# Variants of a nanobody against sulfurtransferase TusA

The starting design was a 123-residue nanobody (VHH), modelled with its three CDRs and part of its framework against a mostly helical face of the sulfurtransferase TusA from Pseudomonadota. All structures and outcomes here were computed, with no experimental measurement behind them.

Target sequence: MTPTLELDLTGLKCPLPILRAKKALATLETGQILSVRATDPGAPDDFAAFCRQTGHRLLASGTDNGVFVLVIQHK

Starting design: DVQLVESGGGLVQPGGSLRLSCAASGRTDSIDAMGWFRQAPGKEREFIGAIDWDDGRTYYALSEKGRFTISRDNSKNTLYLQMNSLRPEDTAVYYCAAYVDDEDDPLDLEIYWGQGTLVTVSS

The predicted pose of the binder on its target:
């Protein structure tokens, strides 16, 4: 439910949201949760592809008042 | 810190190809990713794509549709941009960027820029 780490990546453009999320996930253990907020229009697709490529689990991908919210579980 | 030197720019005819290089030096062991941007006269700097320096995965701008390919030398310090089927609208200064670990904040990155290399696509 509650993420282990929350990351505000609003205002950042590709590739920064992915690079910052990758660094944050490296500080987490298997099963721990990262929640990301982002405004880059490509963020939902980028994070989905990132999770497919790395094996991390994309638990949720939605919006909150115009801001993308992505919830990722470390593999 | 990190120094970036682009090369390979020049005048090329429409439909032609060009390969840009970017040599990185200095604190290169802290590079997380490298990428290419371009800036046409009177326009904002535009992201083209980037490559993750650890695993070699590439990221391209949503608008990019396969004419440009980003790669790196296995020796790890040189980034390439292969540009094919060039068009006059590709005329721009092309910039190399490096995304470098911030030693004080493990979740942050610094961005270093080269001076740019001019590509002119014209008859």
């Amino acid at each position: 439910m509650t993420p282990t780490l929350e990351l505000d990546l609003t205002g950042l453009k590709c590739p920064l949201p992915i690079l910052r999320a990758k660094k944050a996930l490296a500080t987490l253990e298997t099963g721990q949760i990262l929640s990301v907020r982002a405004t880059d229009p490509g963020a939902p697709d980028d994070f989905a592809a990132f999770c497919r490529q790395t094996g991390h689990r994309l638990l949720a991908s939605g919006t909150d008042n115009g801001v993308f919210v992505l919830v990722i579980q470390h593999k | 810190d990190v120094q970036l030197v682009e090369s390979g720019g020049g005048l090329v005819q429409p439909g032609g190809s060009l390969r840009l290089s970017c040599a990185a030096s200095g604190r290169t062991d802290s590079i997380d990713a490298m990428g290419w941007f371009r800036q046409a006269p009177g326009k904002e700097r535009e992201f083209i794509g980037a490559i993750d320096w650890d695993d070699g995965r590439t990221y391209y701008a949503l608008s990019e549709k396969g004419r440009f390919t980003i790669s790196r030398d296995n020796s790890k310090n040189t980034l390439y941009l292969q540009m094919n089927s060039l068009r006059p609208e590709d005329t721009a200064v092309y910039y190399c960027a490096a995304y470098v670990d911030d030693e004080d904040d493990p979740l942050d990155l610094e961005i270093y820029w080269g001076q740019g290399t001019l590509v002119t696509v014209s008859s």

Numbering is sequential along each chain and follows no antibody scheme.

Binder residues A33, F47, A50, Y59, Y99 and L109 covered a nonpolar patch formed by target C14, P15, L16, I18 and L19. Beside it, the target's basic side chains made salt bridges: R20 with binder D108, K22 with binder D52 and D54, and K23 with binder D32 and D101. The binder's backbone at P106 and L107 hydrogen-bonded to target K23 and R20, respectively. Farther along the face, binder R57 reached target Q53, and binder L62 lay against target G42.

Each round was compared with the baseline, meaning the best design up to that point.

## Round 1: Y99V

When Y99V was introduced into the binder, predicted binding weakened. The CDR3 tyrosine had rested against target P15, L16 and L19. Valine was probably too short to cover that patch, but the variant could not be placed reliably on the target, so its contacts were unknown. The baseline kept Y99.

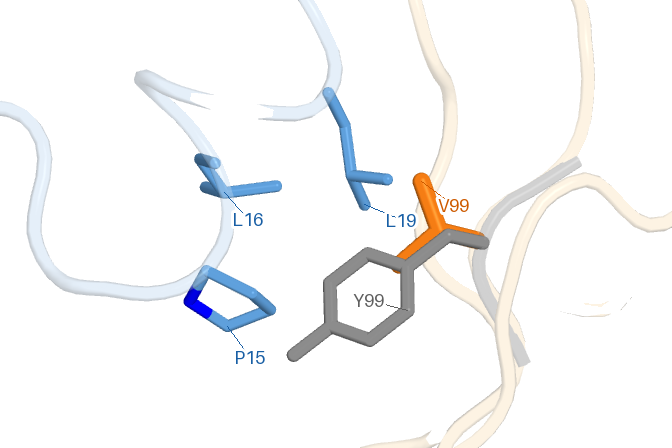
Y99V beside target P15, L16 and L19, with the old side chain in gray, the new one in orange and target residues in blue. Only one of the repeated predictions is pictured each time, with dashes for its possible hydrogen bonds; some don't hold up in repeat predictions, and the text doesn't count them.

## Round 2: R57F

R57F was logged, and predicted affinity was roughly maintained. In CDR2, arginine had touched target Q53 and hydrogen-bonded to its backbone, whereas phenylalanine lay against target K22, F50, Q53 and T54. Binder T58 gained a backbone hydrogen bond to target Q53, binder Y59 reached target P15, and binder L62 shifted from target G42 to D45. The wider contact brought no clear advantage, and R57 stayed.

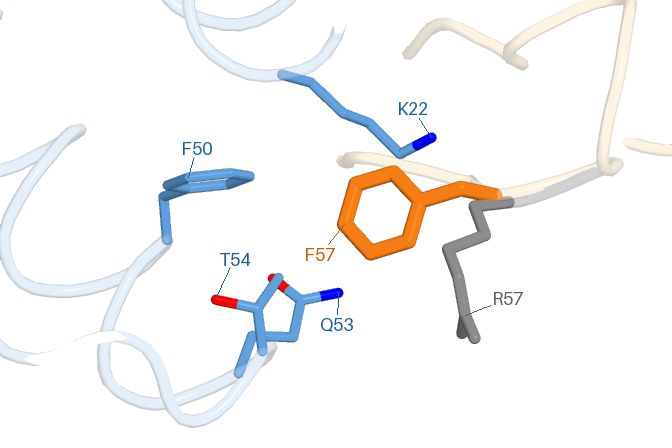
R57F among target K22, F50, Q53 and T54, with the old binder laid onto the new pose.

## Round 3: D32Y

Under D32Y, computed affinity went up. This CDR1 position traded a salt bridge with target K23 for packing against target L19 and K23, while binder L107 lost its contact with that lysine. Covering a leucine and the hydrocarbon stem of a lysine with a ring was plausibly worth more than the ion pair. D32Y entered the baseline.

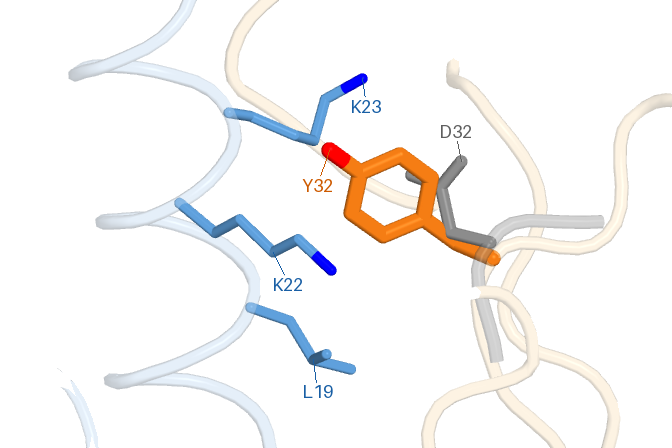
D32Y with target L19, K22 and K23.

## Round 4: S30G

Once S30G was made, the modelled interaction was much the same as in the baseline. Neither serine nor glycine at this CDR1 position held a lasting contact with the target, consistent with the lack of effect. The change was not carried forward.

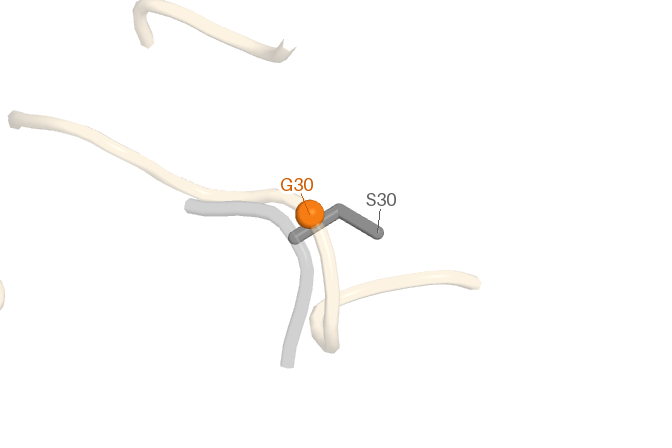
S30G, with no target residue close enough to be drawn.

## Round 5: I111E

When I111E was introduced, predicted binding improved. Isoleucine at this CDR3 position had made no stable contact, and glutamate only grazed target L16. Binder R57 also lost its hydrogen bond to target Q53, so the contacts did not explain the gain. One possibility is that extra negative charge suited the basic helix bearing target R20, K22 and K23. The baseline became D32Y/I111E.

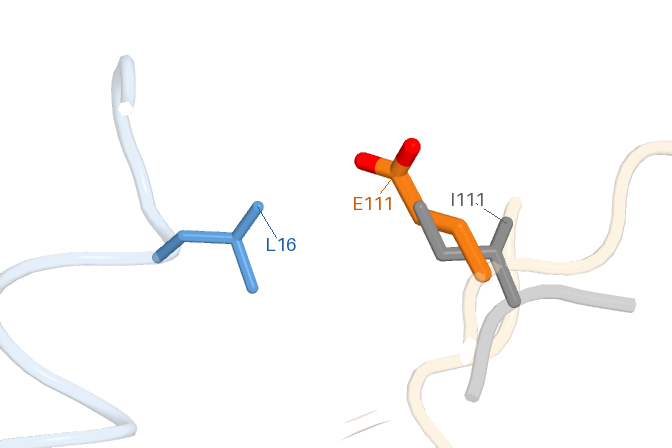
I111E near target L16.

## Round 6: E111L

E111L was logged, and predicted affinity worsened. Glutamate's faint contact with target L16 disappeared, and leucine found no regular partner. Both nonpolar residues at this position thus ranked below glutamate, which suggested an effect of charge or solvent exposure more than of packing. E111 was retained.

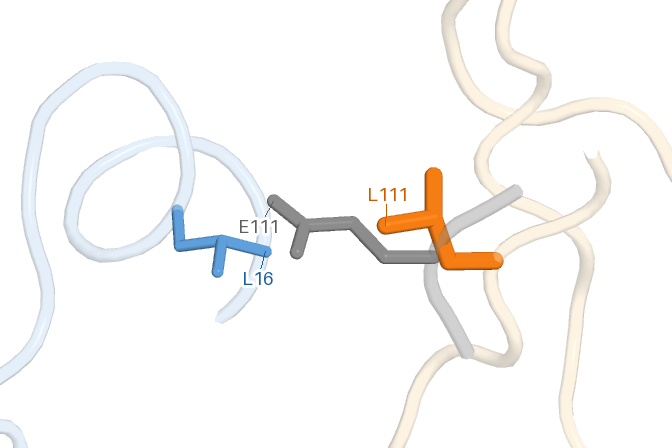
E111L near target L16.

## Round 7: Y99M

Under Y99M, computed affinity went down sharply. Where tyrosine had covered target P15, L16 and L19, methionine merely brushed the two leucines, and binder L109 lost contact with target L19. A flexible nonpolar chain appeared to be a poor substitute for a broad, rigid ring. The change was dropped.

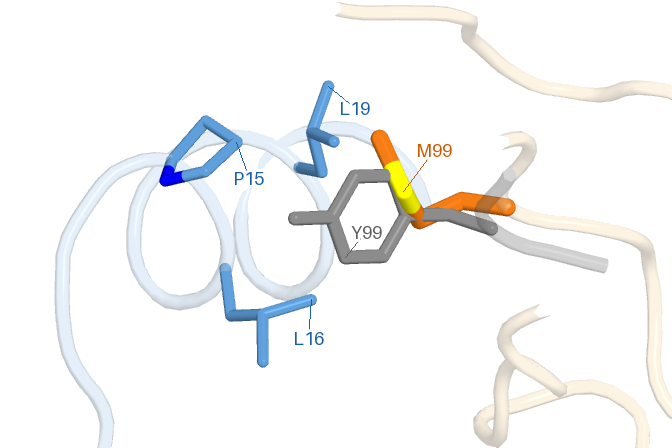
Y99M with target P15, L16 and L19.

## Round 8: Y32D

Once Y32D was made, the modelled interaction was undermined. In this baseline, tyrosine lay against target L19 and K23 and also hydrogen-bonded to the K23 backbone. Returning to aspartate replaced all this with a salt bridge to that lysine. Binder L109 also lost contact with target R20, and the salt bridge to target K22 that binder D55 held by then passed to binder D54. The result agreed with round 3, and Y32 stayed.

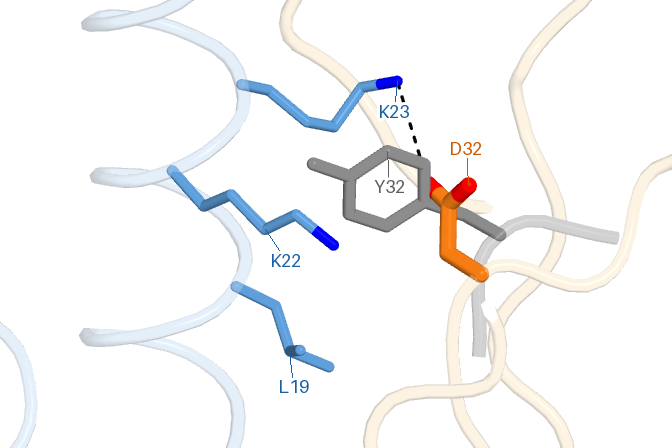
Y32D with target L19, K22 and K23.

## Round 9: R57L

When R57L was introduced, predicted binding improved. Arginine had been only skimming target Q53 and T54, while leucine settled against target K22 and Q53. Binder T58 gained a backbone hydrogen bond to target Q53, and binder Y59 reached target L19.

A compact, uncharged side chain may have let CDR2 seat better beside the lysine. Phenylalanine had also removed the charge and brought the same hydrogen bond without a clear benefit, so shape may have mattered, though the two were tried on different baselines. The baseline became D32Y/R57L/I111E.

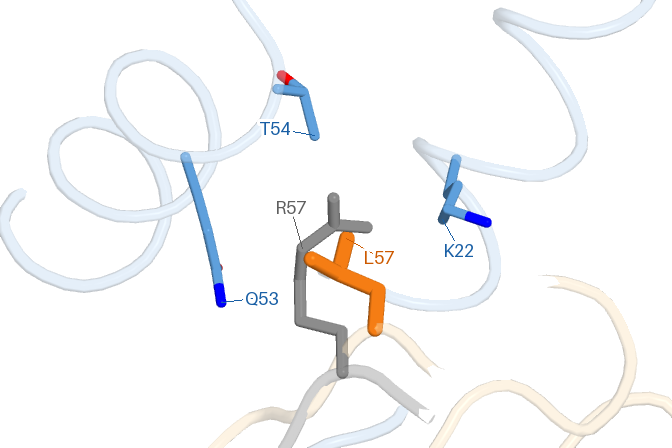
R57L among target K22, Q53 and T54.

## Round 10: Y32Q

Y32Q was logged, and predicted affinity worsened. Glutamine kept neither the ring's packing against target L19 and K23 nor its hydrogen bond to the K23 backbone, and it formed no persistent contact of its own. Being neutral and able to hydrogen-bond was apparently not enough here. The baseline kept tyrosine.

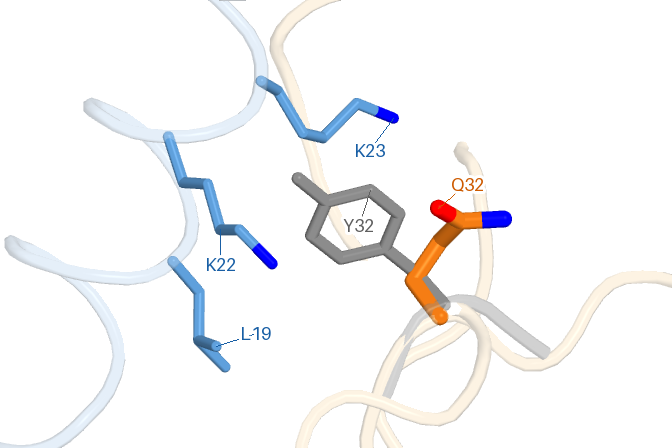
Y32Q with target L19, K22 and K23.

## Round 11: D55Y

Under D55Y, computed affinity fell steeply. The CDR2 aspartate's salt bridge with target K22 gave way to ring contacts with target K22 and T54. Binder D54 took up a bridge to the lysine, binder Y32 touched it too, and binder L57 reached target F50. However, binder T58 lost its backbone hydrogen bond to target Q53, and binder Y59 came away from target L19 and F50. The cost may have come from the lost charge, the disturbance of CDR2 or both. D55 was retained.

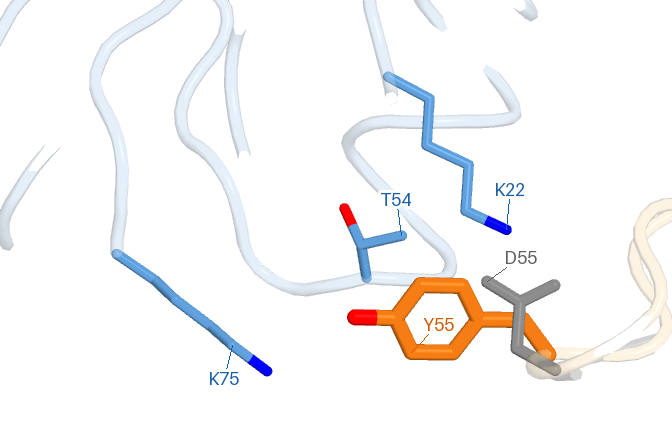
D55Y with target K22, T54 and K75, with the old binder laid onto the new pose.

## Round 12: Y32E

Once Y32E was made, the modelled interaction was severely undermined. Glutamate formed a salt bridge with target K23, and binder L107 regained contact with that lysine, but tyrosine's packing and its hydrogen bond to the target backbone were gone. As with aspartate, charge pairing did not seem to replace the ring, although the contacts left the larger penalty unexplained. The change was dropped.

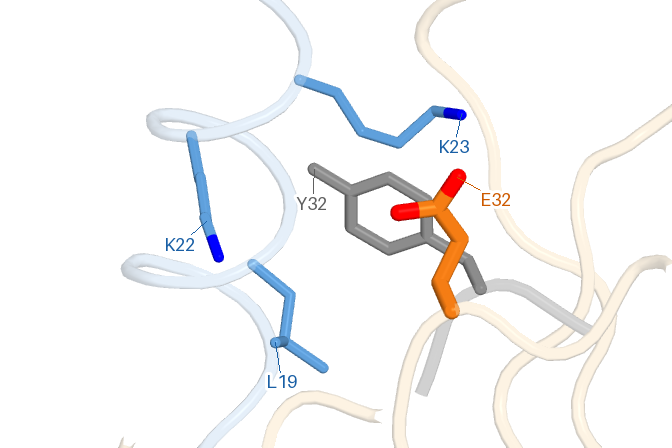
Y32E with target L19, K22 and K23.

## Round 13: Y99L

When Y99L was introduced, predicted binding weakened greatly. Leucine still met target L16 and L19 but no longer reached P15. Binder A50 also lost target P15, binder L109 lost target L19, and the backbone hydrogen bond from binder L107 to target R20 disappeared. New hydrogen bonds from binder Y32 to the target L19 backbone and from binder Y59 to target K22 did not compensate. Y99, which probably supported its neighbours as well as covering the patch, stayed in place.

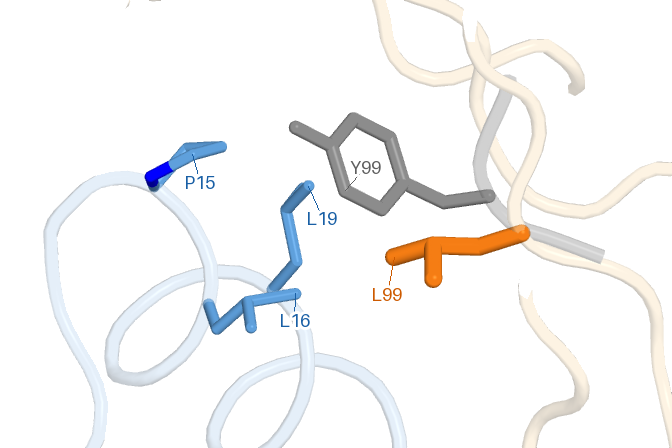
Y99L with target P15, L16 and L19.

## Round 14: D108S

D108S was logged, and predicted affinity was essentially maintained. The CDR3 salt bridge with target R20 was lost, leaving serine in glancing contact with target R20 and K23. The bridge seemed to contribute little, as is common when water competes for both charges. The baseline was unchanged.

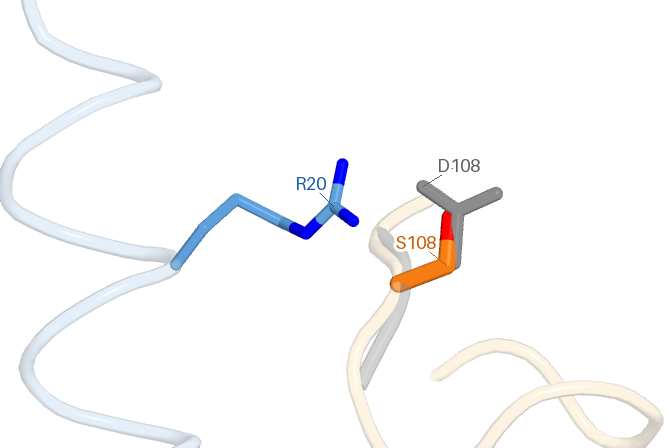
D108S beside target R20.

## Round 15: D105N

Under D105N, computed affinity held about steady. Neither the aspartate nor its neutral amide counterpart engaged the target consistently from this CDR3 position. Any benefit of negative charge therefore seemed to depend on where it sat. The change was not adopted.

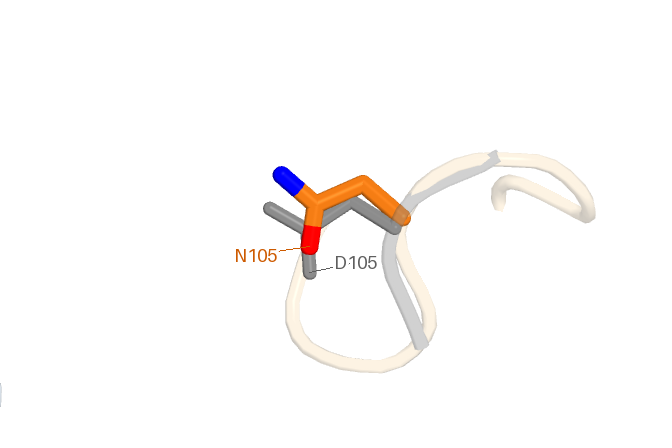
D105N, with no target residue near enough to be drawn.

## Round 16: D52S

Once D52S was made, the modelled interaction was preserved at about the baseline level. This CDR2 position gave up its salt bridge with target K22, and serine only lightly touched target L19 and K22. Binder D54 formed a bridge to the lysine instead, which may have offset the loss. The baseline kept D52.

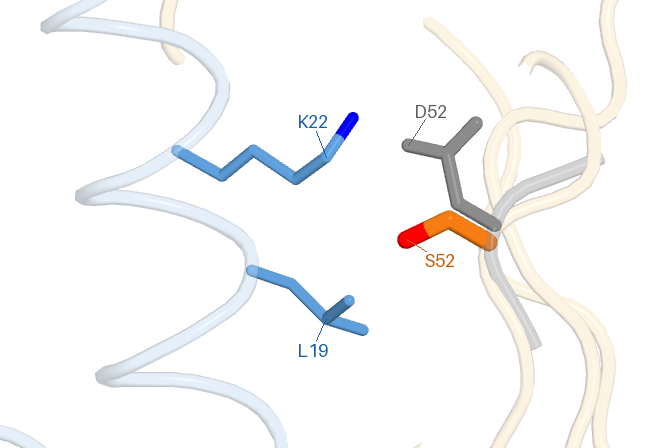
D52S with target L19 and K22.

## Round 17: D101W

When D101W was introduced, predicted binding became much weaker. The CDR3 aspartate had formed a salt bridge with target K23, whereas tryptophan simply leaned against it. Binder L62 gained a contact with target G42. With tyrosine at binder position 32, the change left the lysine without an acidic partner, a likely cost, though tryptophan's bulk could also have been responsible. D101 was retained.

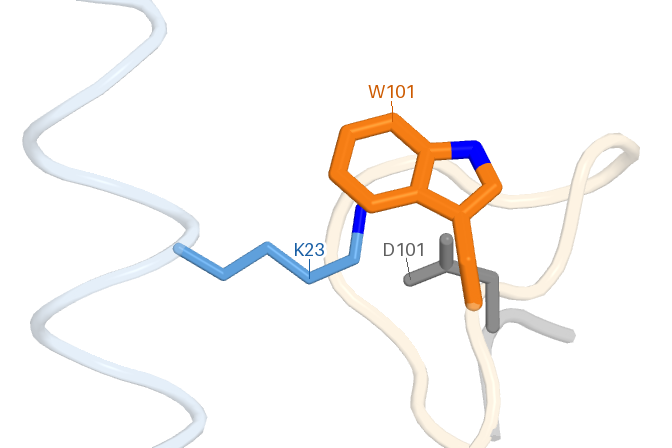
D101W beside target K23.

## Round 18: D52Y

D52Y was logged, and predicted affinity stayed about level. The salt bridge with target K22 was replaced by packing against target L19 and K22. Binder Y59 gained contact with target P15 and a hydrogen bond to target D46, which binder L62 also reached. In exchange, binder Y32 and Y59 lost target L19, and binder A50 lost target P15. The ring seemed mainly to redistribute contacts, and it was not carried forward.

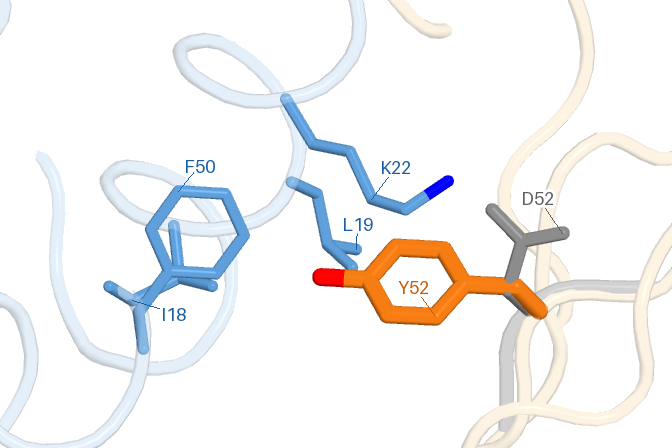
D52Y among target I18, L19, K22 and F50.

## Round 19: T58V

Under T58V, computed affinity held roughly steady. This CDR2 residue hydrogen-bonded to target Q53 through its backbone, and the similarly shaped valine kept that bond, suggesting that the hydroxyl was dispensable. Binder Y59 gained a hydrogen bond to target K22 without evident benefit. The baseline kept T58.

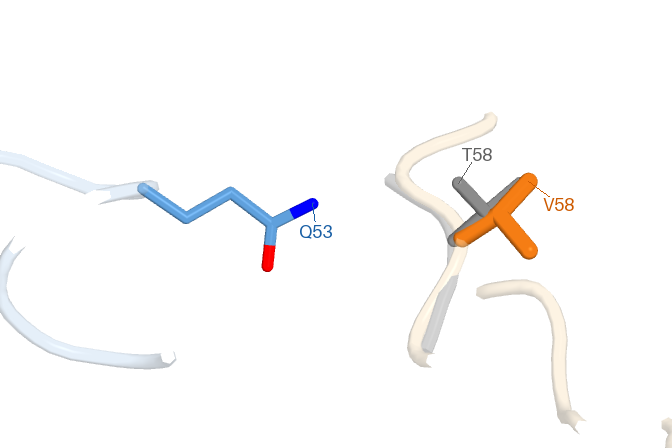
T58V beside target Q53.

## The best design

The best design was D32Y/R57L/I111E, the baseline since round 9. Its predicted binding ranked far above that of the start, and its interface was modelled with confidence.

Final sequence: DVQLVESGGGLVQPGGSLRLSCAASGRTDSIYAMGWFRQAPGKEREFIGAIDWDDGLTYYALSEKGRFTISRDNSKNTLYLQMNSLRPEDTAVYYCAAYVDDEDDPLDLEEYWGQGTLVTVSS

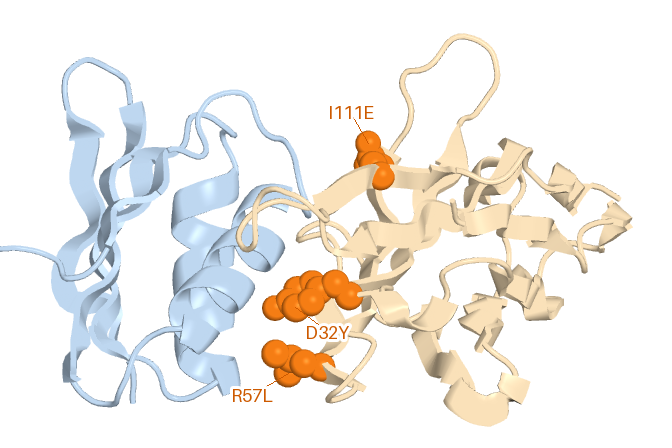
The whole final complex, with the target in pale blue, the binder in pale orange and the side chains of D32Y/R57L/I111E as orange spheres.

## What TusA wants from a binder

The predictions favored aromatic cover on the nonpolar patch: binder Y99 over target P15, L16 and L19, and binder Y32 across target L19 and K23. Binder A33, F47, A50, Y59 and L109 completed that surface but were never varied.

Around the patch, they favored aspartate at binder positions 55 and 101, paired with target K22 and K23 respectively, although each was compared only with a bulky aromatic. They also preferred a compact leucine at binder position 57, against target K22 and Q53, and glutamate at binder position 111, for reasons the contacts left open. Binder positions 30, 52, 58, 105 and 108 tolerated the changes tried, even where a salt bridge was lost.

The changes to avoid, by these predictions, were aliphatic side chains at binder position 99, acids or glutamine at 32, leucine or isoleucine at 111, and large rings in place of the aspartates at 55 and 101.